# Fitting a minibinder to RecX

A tryptophan sits near the end of a helix in the regulatory protein RecX from a Peptococcaceae bacterium, offering a broad aromatic face to an 81-residue helical minibinder. The effects described here, structures and outcomes alike, are unverified computational predictions.

Target sequence: MIITKSNSGKTCLSVALNLLSRRPMTTCNIRKRLKAKGFAAEEIESAIDRLKEWNYLDDHSFAVTLIKSKSKKQSRKKVFYDLISAGIDQKLADSLLESYYPDERELESCLILAQKLLPLERQKWQRKVHKSTVPRGKESEIIIYQKLRAKLILKGYSLNTVQSALAQVFERENY

Starting binder sequence: EEEEEEEEEEEEEEEEEVIEIIEGAIKILRRMKRNGQGPSNSEPQKAAVAQVEEKIKRAKFSPESRRRARALLRELKALLQ

Co-folded model of the target and the binder:
């Protein structure tokens, strides 16, 4: 084993362990951080191999955790982007999202967001009504629906998911 | 003379590496427990502990360093329970 010490005098493995002690990281993240600290590629890969052997570095586990955490508040499309940005292989990201973020989970996520946004959009609209000659009543609800639909689509939810979520939110209000 | 100096330097690096590995593992496991990430398979970590334990037996540690390494190892084992 070749041991090269960083500017701080610590070994590559020691620095990697310290980085992982602070937060979960992917292989790609660790490699980038160790390279930025000046360690040689050979020593970096050796440290990574040991961390994987000890199950302290596991991209599969990282991805599953990220999907479960993020799927509550973000669309499947946004979670996919986060996985790719973290250095998760596209094939793995697609496979794990199929397993851990099915359409019904995305609908739940979208519904939660729609329920949160609806009163805020209504509040904004009420302020406009007081200040100008904008529509009221049913016409206001159509406009609010369209604004909410646009926001949810911008967040990355599929059209079918957005339509289903909004139908539930506005139907619930009517009953 | 020079050979003895190189052997002594190699022994000190082995002591430092073992202690750093145990300390790092303890910190990682504490983070995982703080974040509720405890359901993972612990068999790879237990296997790693066994390897470190064998290293401590074979390494020519100073008595103080050996005591410290064993104390840290006990803490690590408790975290895996």
């Amino acid at each position: 084993m070749i041991i090269t010490k960083s500017n701080s005098g610590k070994t590559c493995l020691s620095v990697a362990l310290n980085l992982l002690s602070r937060r979960p990281m992917t292989t790609c993240n660790i490699r980038k951080r160790l390279k930025a600290k000046g360690f040689a590629a050979e020593e970096i890969e050796s440290a990574i191999d040991r961390l994987k052997e000890w199950n302290y570095l596991d991209d599969h586990s990282f991805a599953v955790t990220l999907i479960k955490s993020k799927s509550k508040k973000q669309s499947r499309k946004k979670v996919f982007y986060d996985l790719i940005s973290a250095g998760i292989d596209q094939k793995l990201a697609d496979s794990l999202l199929e397993s851990y973020y099915p359409d019904e989970r995305e609908l739940e996520s979208c519904l939660i967001l729609a329920q949160k946004l609806l009163p805020l959009e209504r509040q904004k609209w009420q302020r406009k009504v007081h200040k100008s000659t904008v529509p009221r009543g049913k016409e206001s609800e159509i406009i609010i629906y369209q604004k909410l639909r646009a926001k949810l689509i911008l967040k990355g939810y599929s059209l079918n998911t957005v339509q289903s979520a909004l139908a539930q939110v506005f139907e619930r209000e009517n009953y | 003379e020079e050979e003895e100096e190189e052997e002594e330097e190699e022994e000190e690096e082995e002591e430092e590496e073992v202690i750093e590995i145990i300390e790092g593992a303890i910190k990682i496991l504490r983070r995982m427990k703080r974040n509720g990430q405890g359901p993972s398979n612990s068999e790879p970590q237990k296997a790693a502990v066994a390897q470190v334990e064998e290293k401590i037996k074979r390494a020519k540690f100073s008595p103080e360093s050996r005591r410290r390494a064993r104390a840290l190892l006990r803490e690590l084992k408790a975290l895996l329970q």

That tryptophan is the target's Trp54. Initially, Ile21 in binder helix 1 and Ala48 in helix 2 rest against it, while binder Ala25, Ile28 and Gln45 meet the target's Tyr56. Each mutant is built from, and compared with, the best binder so far, called the working design. All mutations are in the binder.

## Mutant 1

Changing Glu20 to Gln, Asn41 to Trp and Lys55 to Arg makes no appreciable difference to predicted binding. Gln20, in helix 1, gains a hydrogen bond to target Ser14, but the loop residue Trp41 finds no lasting partner. Arg55, in helix 2, lacks the lysine's close approach to the like-charged target Arg50. The working design stays.

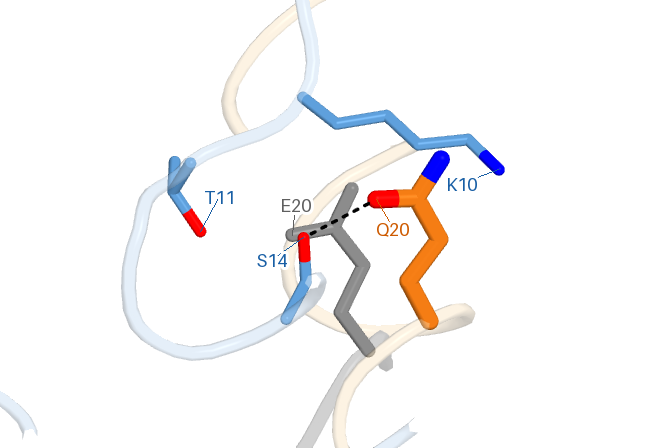
Glu20 to Gln beside target Lys10, Thr11 and Ser14, with the old side chain gray, the new one orange and the target blue. These views use one predicted model apiece and draw its polar contacts as dashes; the text counts only contacts that most of the models share.

## Mutant 2

What Glu13 to Gln does to modelled binding is essentially nothing. Neither side chain at this helix 1 position holds a contact with RecX, which probably explains why the charge is dispensable. Glu13 is retained.

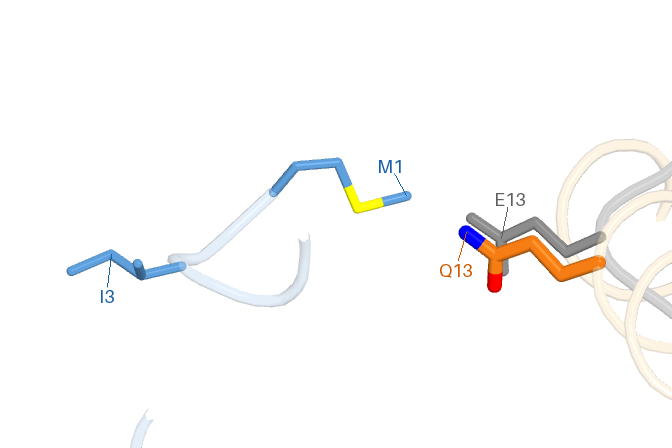
Glu13 to Gln, with target Met1 and Ile3.

## Mutant 3

The Ala25 to Ile mutant is a keeper, predicted to bind better. Alanine in helix 1 reaches only target Tyr56, whereas isoleucine spans Leu17, Trp54 and Tyr56. The larger, branched side chain likely fills spare room between these hydrophobic residues. Elsewhere, binder Glu20 gains a salt bridge to target Lys10. This becomes the working design.

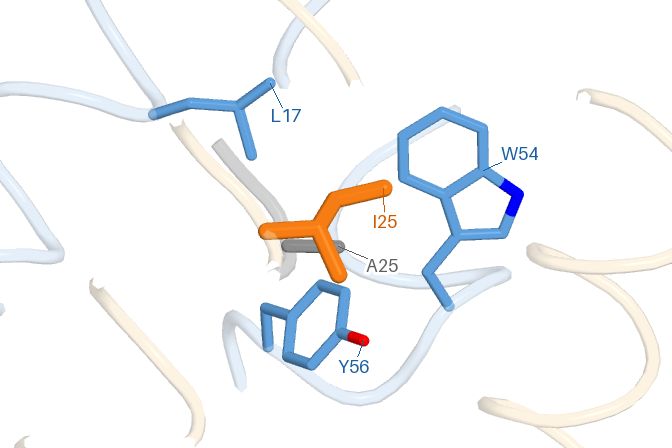
Ala25 to Ile among target Leu17, Trp54 and Tyr56.

## Mutant 4

By the model's reckoning, Ile21 to Ala, Pro44 to Gly and Arg70 to Asn give a weaker binder. Ala21 gives up the isoleucine's packing against target Leu13, Leu17 and Trp54. Gly44 only grazes Trp54 and Asn55, where proline fitted snugly. Position 70, in helix 3, lies off the interface. Lost packing is a plausible cause, and the mutant is discarded.

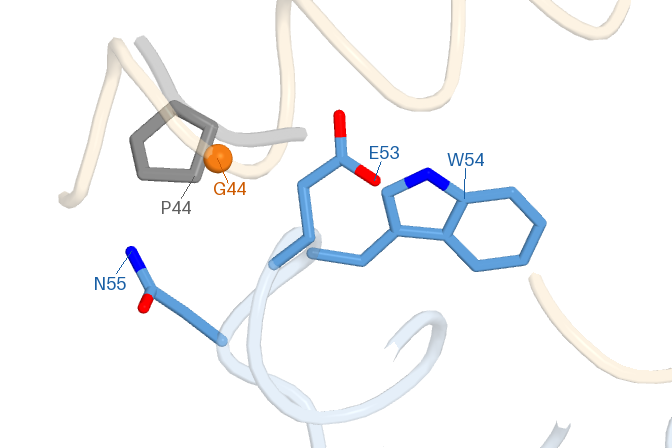
Pro44 to Gly near target Glu53, Trp54 and Asn55.

## Mutant 5

The binder bearing Glu13 to Lys, Glu17 to Phe and Gln51 to Ser is expected to stick less well. Lys13 has no stable partner, and Phe17, in helix 1, lies against target Ile3 and Thr11. In helix 2, Ser51 seems too short to keep glutamine's hydrogen bonds to target Glu53 and Trp54, a possible source of the decline. None is kept.

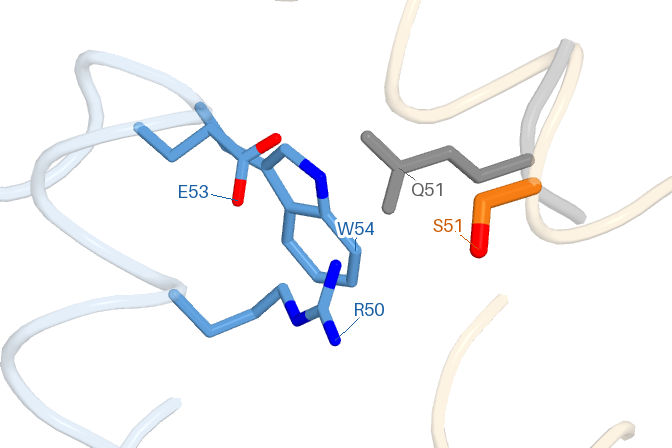
Gln51 to Ser, with target Arg50, Glu53 and Trp54.

## Mutant 6

Together, Lys27 to Glu, Gln37 to Glu and Gln45 to Arg weaken predicted binding. Glu27, in helix 1, largely withdraws from target Ser21, while position 37, in the loop, stays marginal. Arg45 still meets target Tyr56 and adds a hydrogen bond to the Asn55 backbone. These contacts do not clearly explain the setback, and the working design stands.

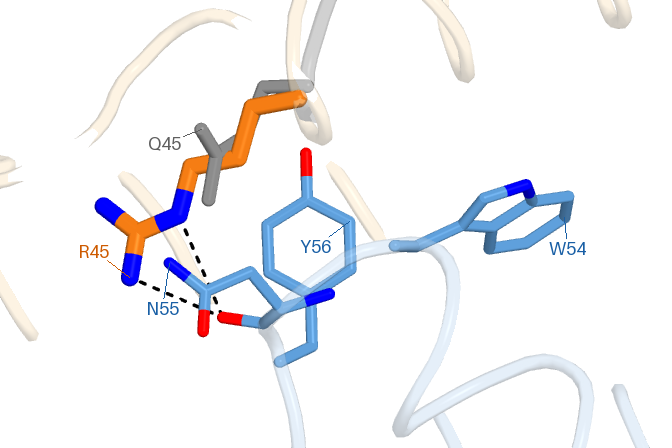
Gln45 to Arg beside target Trp54, Asn55 and Tyr56.

## Mutant 7

Changing Ile28 to Lys, Arg31 to His and Gln45 to Met makes predicted binding far worse, with no reliable placement on RecX. Ile28 normally nestles among target Leu17, Leu20, Ser21 and Tyr56, where a charge would probably be costly. Histidine may also lack the reach for Arg31's hydrogen bond to the target's Leu20 backbone. The mutant is dropped.

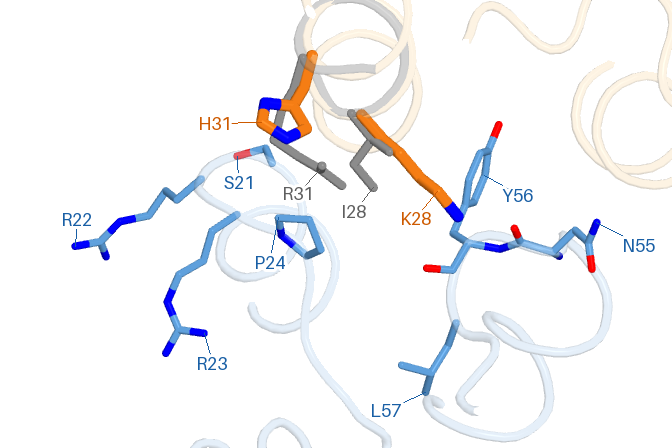
Ile28 to Lys and Arg31 to His, overlaid on the earlier design's pose, near target Ser21, Arg23, Pro24 and Tyr56.

## Mutant 8

The effect of Gly24 to Val, Lys27 to Ser and Ala48 to Val is to reduce modelled binding sharply, leaving the docking uncertain. In the working design, Gly24 skims target Leu17 and Ser21, Lys27 leans on Ser21, and Ala48 rests on Trp54. Branched valines may crowd these close approaches, though no mutation is tested alone. All are set aside.

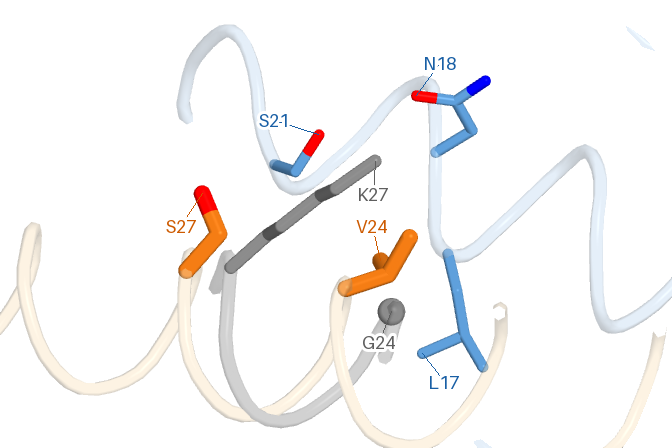
Gly24 to Val and Lys27 to Ser opposite target Leu17, Asn18 and Ser21.

## Mutant 9

The mutant with Glu17 to Lys, Glu20 to Gln and Gln45 to Leu is one to drop, predicted to bind far worse. No dependable bound arrangement emerges. Gln20 cannot form the salt bridge to target Lys10, and Lys17 brings positive charge nearby, so electrostatics may be responsible. Leu45 also removes a polar group beside target Tyr56.

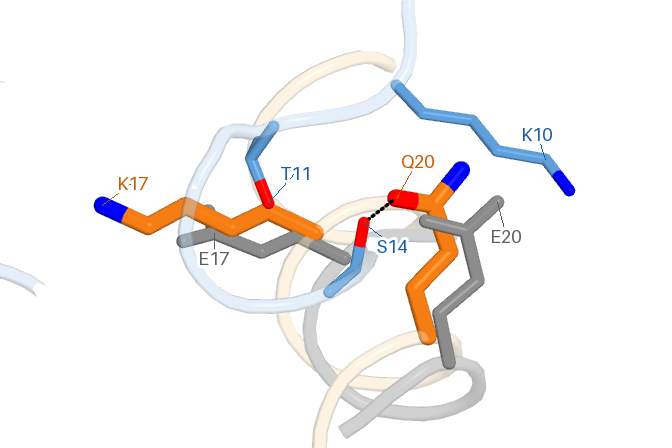
Glu17 to Lys and Glu20 to Gln near target Lys10, Thr11 and Ser14.

## Mutant 10

The model rates the combination of Gly24 to Ser, Ser40 to Lys and Asn41 to Tyr a stronger binder. Ser24 settles against target Leu17, while the loop residues make no persistent contact. Binder Glu17 now hydrogen-bonds to target Thr11, and binder Ile21 leaves target Leu13 and Trp54. Serine may improve the fit or steady helix 1, but the credit cannot be divided. All three enter the working design.

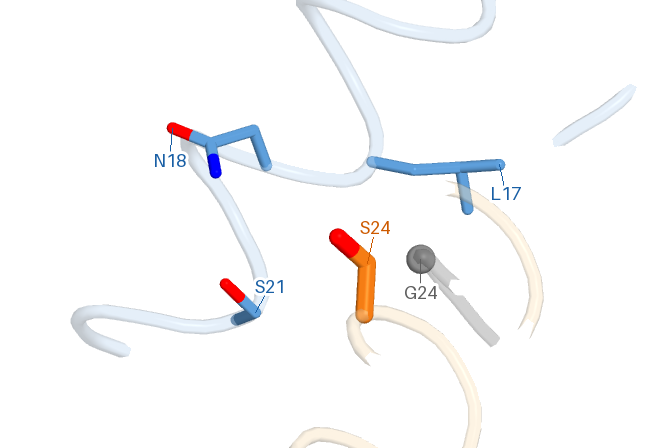
Gly24 to Ser facing target Leu17, Asn18 and Ser21.

## Mutant 11

With Glu17 to His, Ile21 to Val and Gln45 to Arg, the binder is expected to stick far less well. His17 touches target Lys10 but forfeits the hydrogen bonds to Thr11. Val21 only brushes target Ser14 and Leu17. Arg45 stays against target Tyr56 without glutamine's hydrogen bonds to that residue and the Trp54 backbone. The polar losses likely matter, and the mutant is discarded.

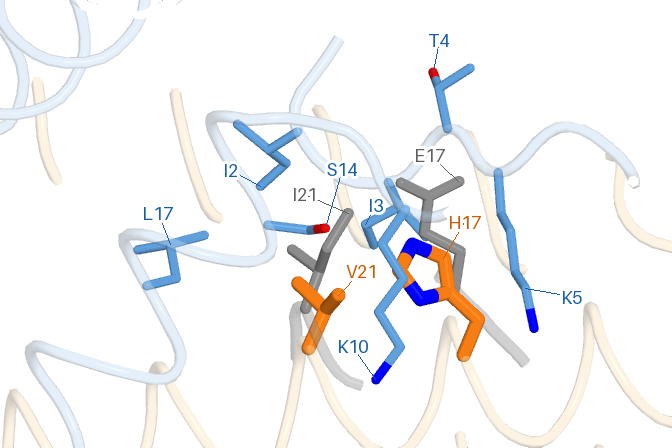
Glu17 to His and Ile21 to Val, with target residues including Lys10, Ser14 and Leu17.

## Mutant 12

Ile21 to Thr leaves predicted binding about where it is. Threonine makes only glancing contact with target Ser14 and Leu17, suggesting that isoleucine's packing is now dispensable. The similarly sized valine in mutant 11 was therefore probably not the main problem. Ile21 stays.

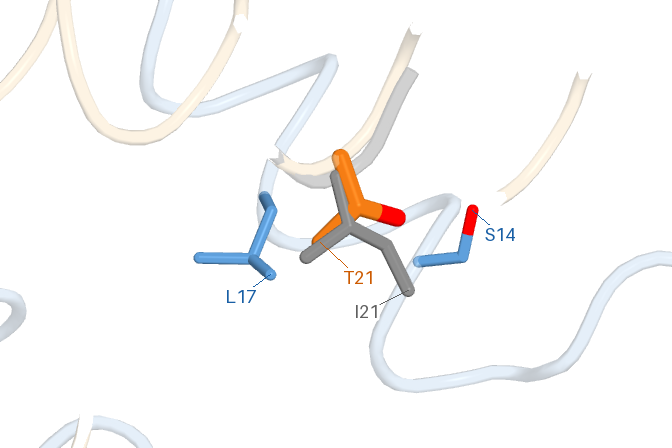
Ile21 to Thr beside target Ser14 and Leu17.

## Mutant 13

Changing Ser24 to Leu, Gln37 to Asp and Ala47 to Phe makes computed binding far worse. Leu24 spreads across target Ser14, Leu17 and Asn18, and Phe47, in helix 2, meets target Glu53. However, Asp37 loses glutamine's hydrogen bond to target Thr65, and binder Glu17 loses its bond to the target's Thr11 backbone. Bulk at 24 may nudge helix 1 out of place. Nothing carries forward.

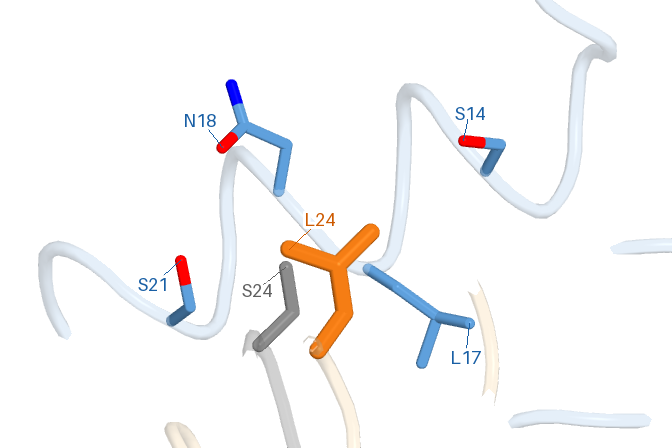
Ser24 to Leu against target Ser14, Leu17, Asn18 and Ser21.

## Mutant 14

What Glu17 to Asp, Ala47 to Lys and Gln51 to Asp do to predicted binding is improve it. Asp17 keeps the hydrogen bonds to target Thr11 and adds one to Ser14. Lys47 lies against the oppositely charged target Glu53. Asp51 turns a hydrogen bond with target Arg50 into a salt bridge and bonds to Trp54, despite sitting near the acidic Glu53. Better polar pairing probably explains the joint gain, and this becomes the working design.

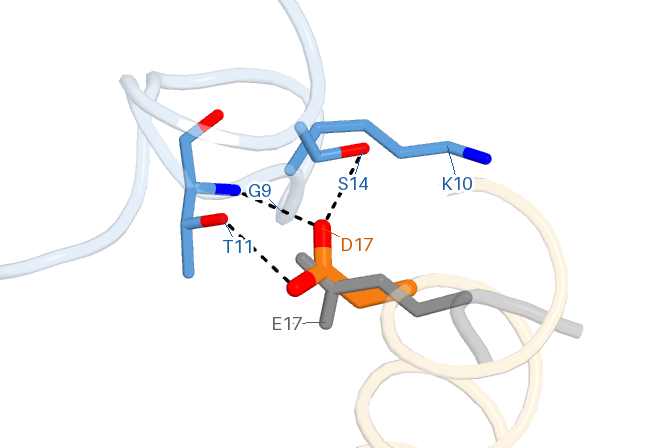
Glu17 to Asp beside target Gly9, Lys10, Thr11 and Ser14.

## Mutant 15

The mutant with Glu20 to Gln, Ile28 to Leu and Lys47 to Phe is predicted to bind worse and is dropped. Gln20 trades the salt bridge to target Lys10 for hydrogen bonds to Ser14. Leu28 loses touch with target Leu20, and Phe47 scarcely reaches target Glu53. Poorer charge pairing and looser packing could both contribute.

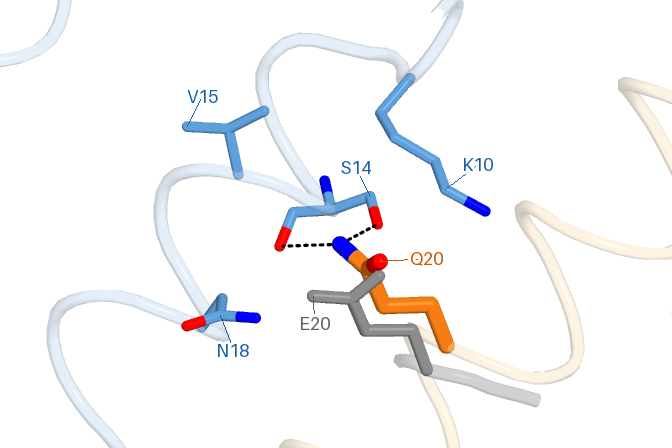
Glu20 to Gln near target Lys10, Ser14, Val15 and Asn18.

## What RecX wants from a binder

Mutant 14 is the best design overall, predicted to bind far better than the start. It carries Asp17, Ser24, Ile25, Lys40, Tyr41, Lys47 and Asp51.

Final binder sequence: EEEEEEEEEEEEEEEEDVIEIIESIIKILRRMKRNGQGPKYSEPQKKAVADVEEKIKRAKFSPESRRRARALLRELKALLQ

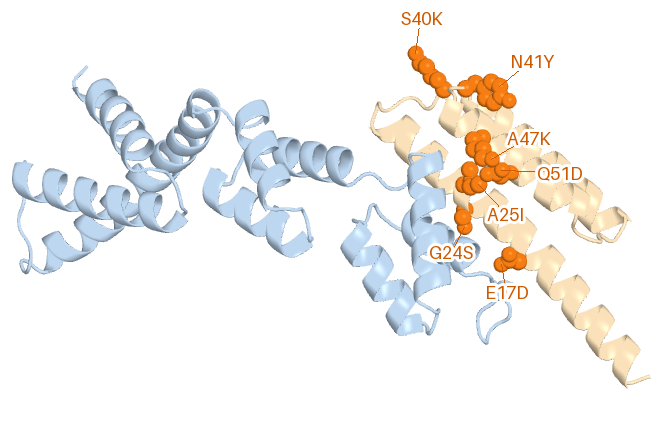
The final complex, with RecX pale blue, the binder pale orange and side chains that differ from the start as orange spheres.

The predictions favor a hydrophobic center. Binder Ile25, the only improvement isolated by a single mutation, spans target Leu17, Trp54 and Tyr56. Ile28 covers target Leu20 and Tyr56, and Pro44 and Ala48 rest on Trp54. Position 24 seems to need a small side chain such as serine, while 21 tolerates threonine.

Around that center, they favor matched polar groups: Asp17 and Glu20 toward target Lys10 and Thr11, Asp51 toward Arg50, and Lys47 beside Glu53. Binder Arg31 and Gln45 supply hydrogen bonds to the target backbone.

They disfavor losing the acid at binder position 17, placing charge at 28, adding bulk at 24 or 48, and replacing Gln45. These warnings all come from combined mutations, so each remains an inference.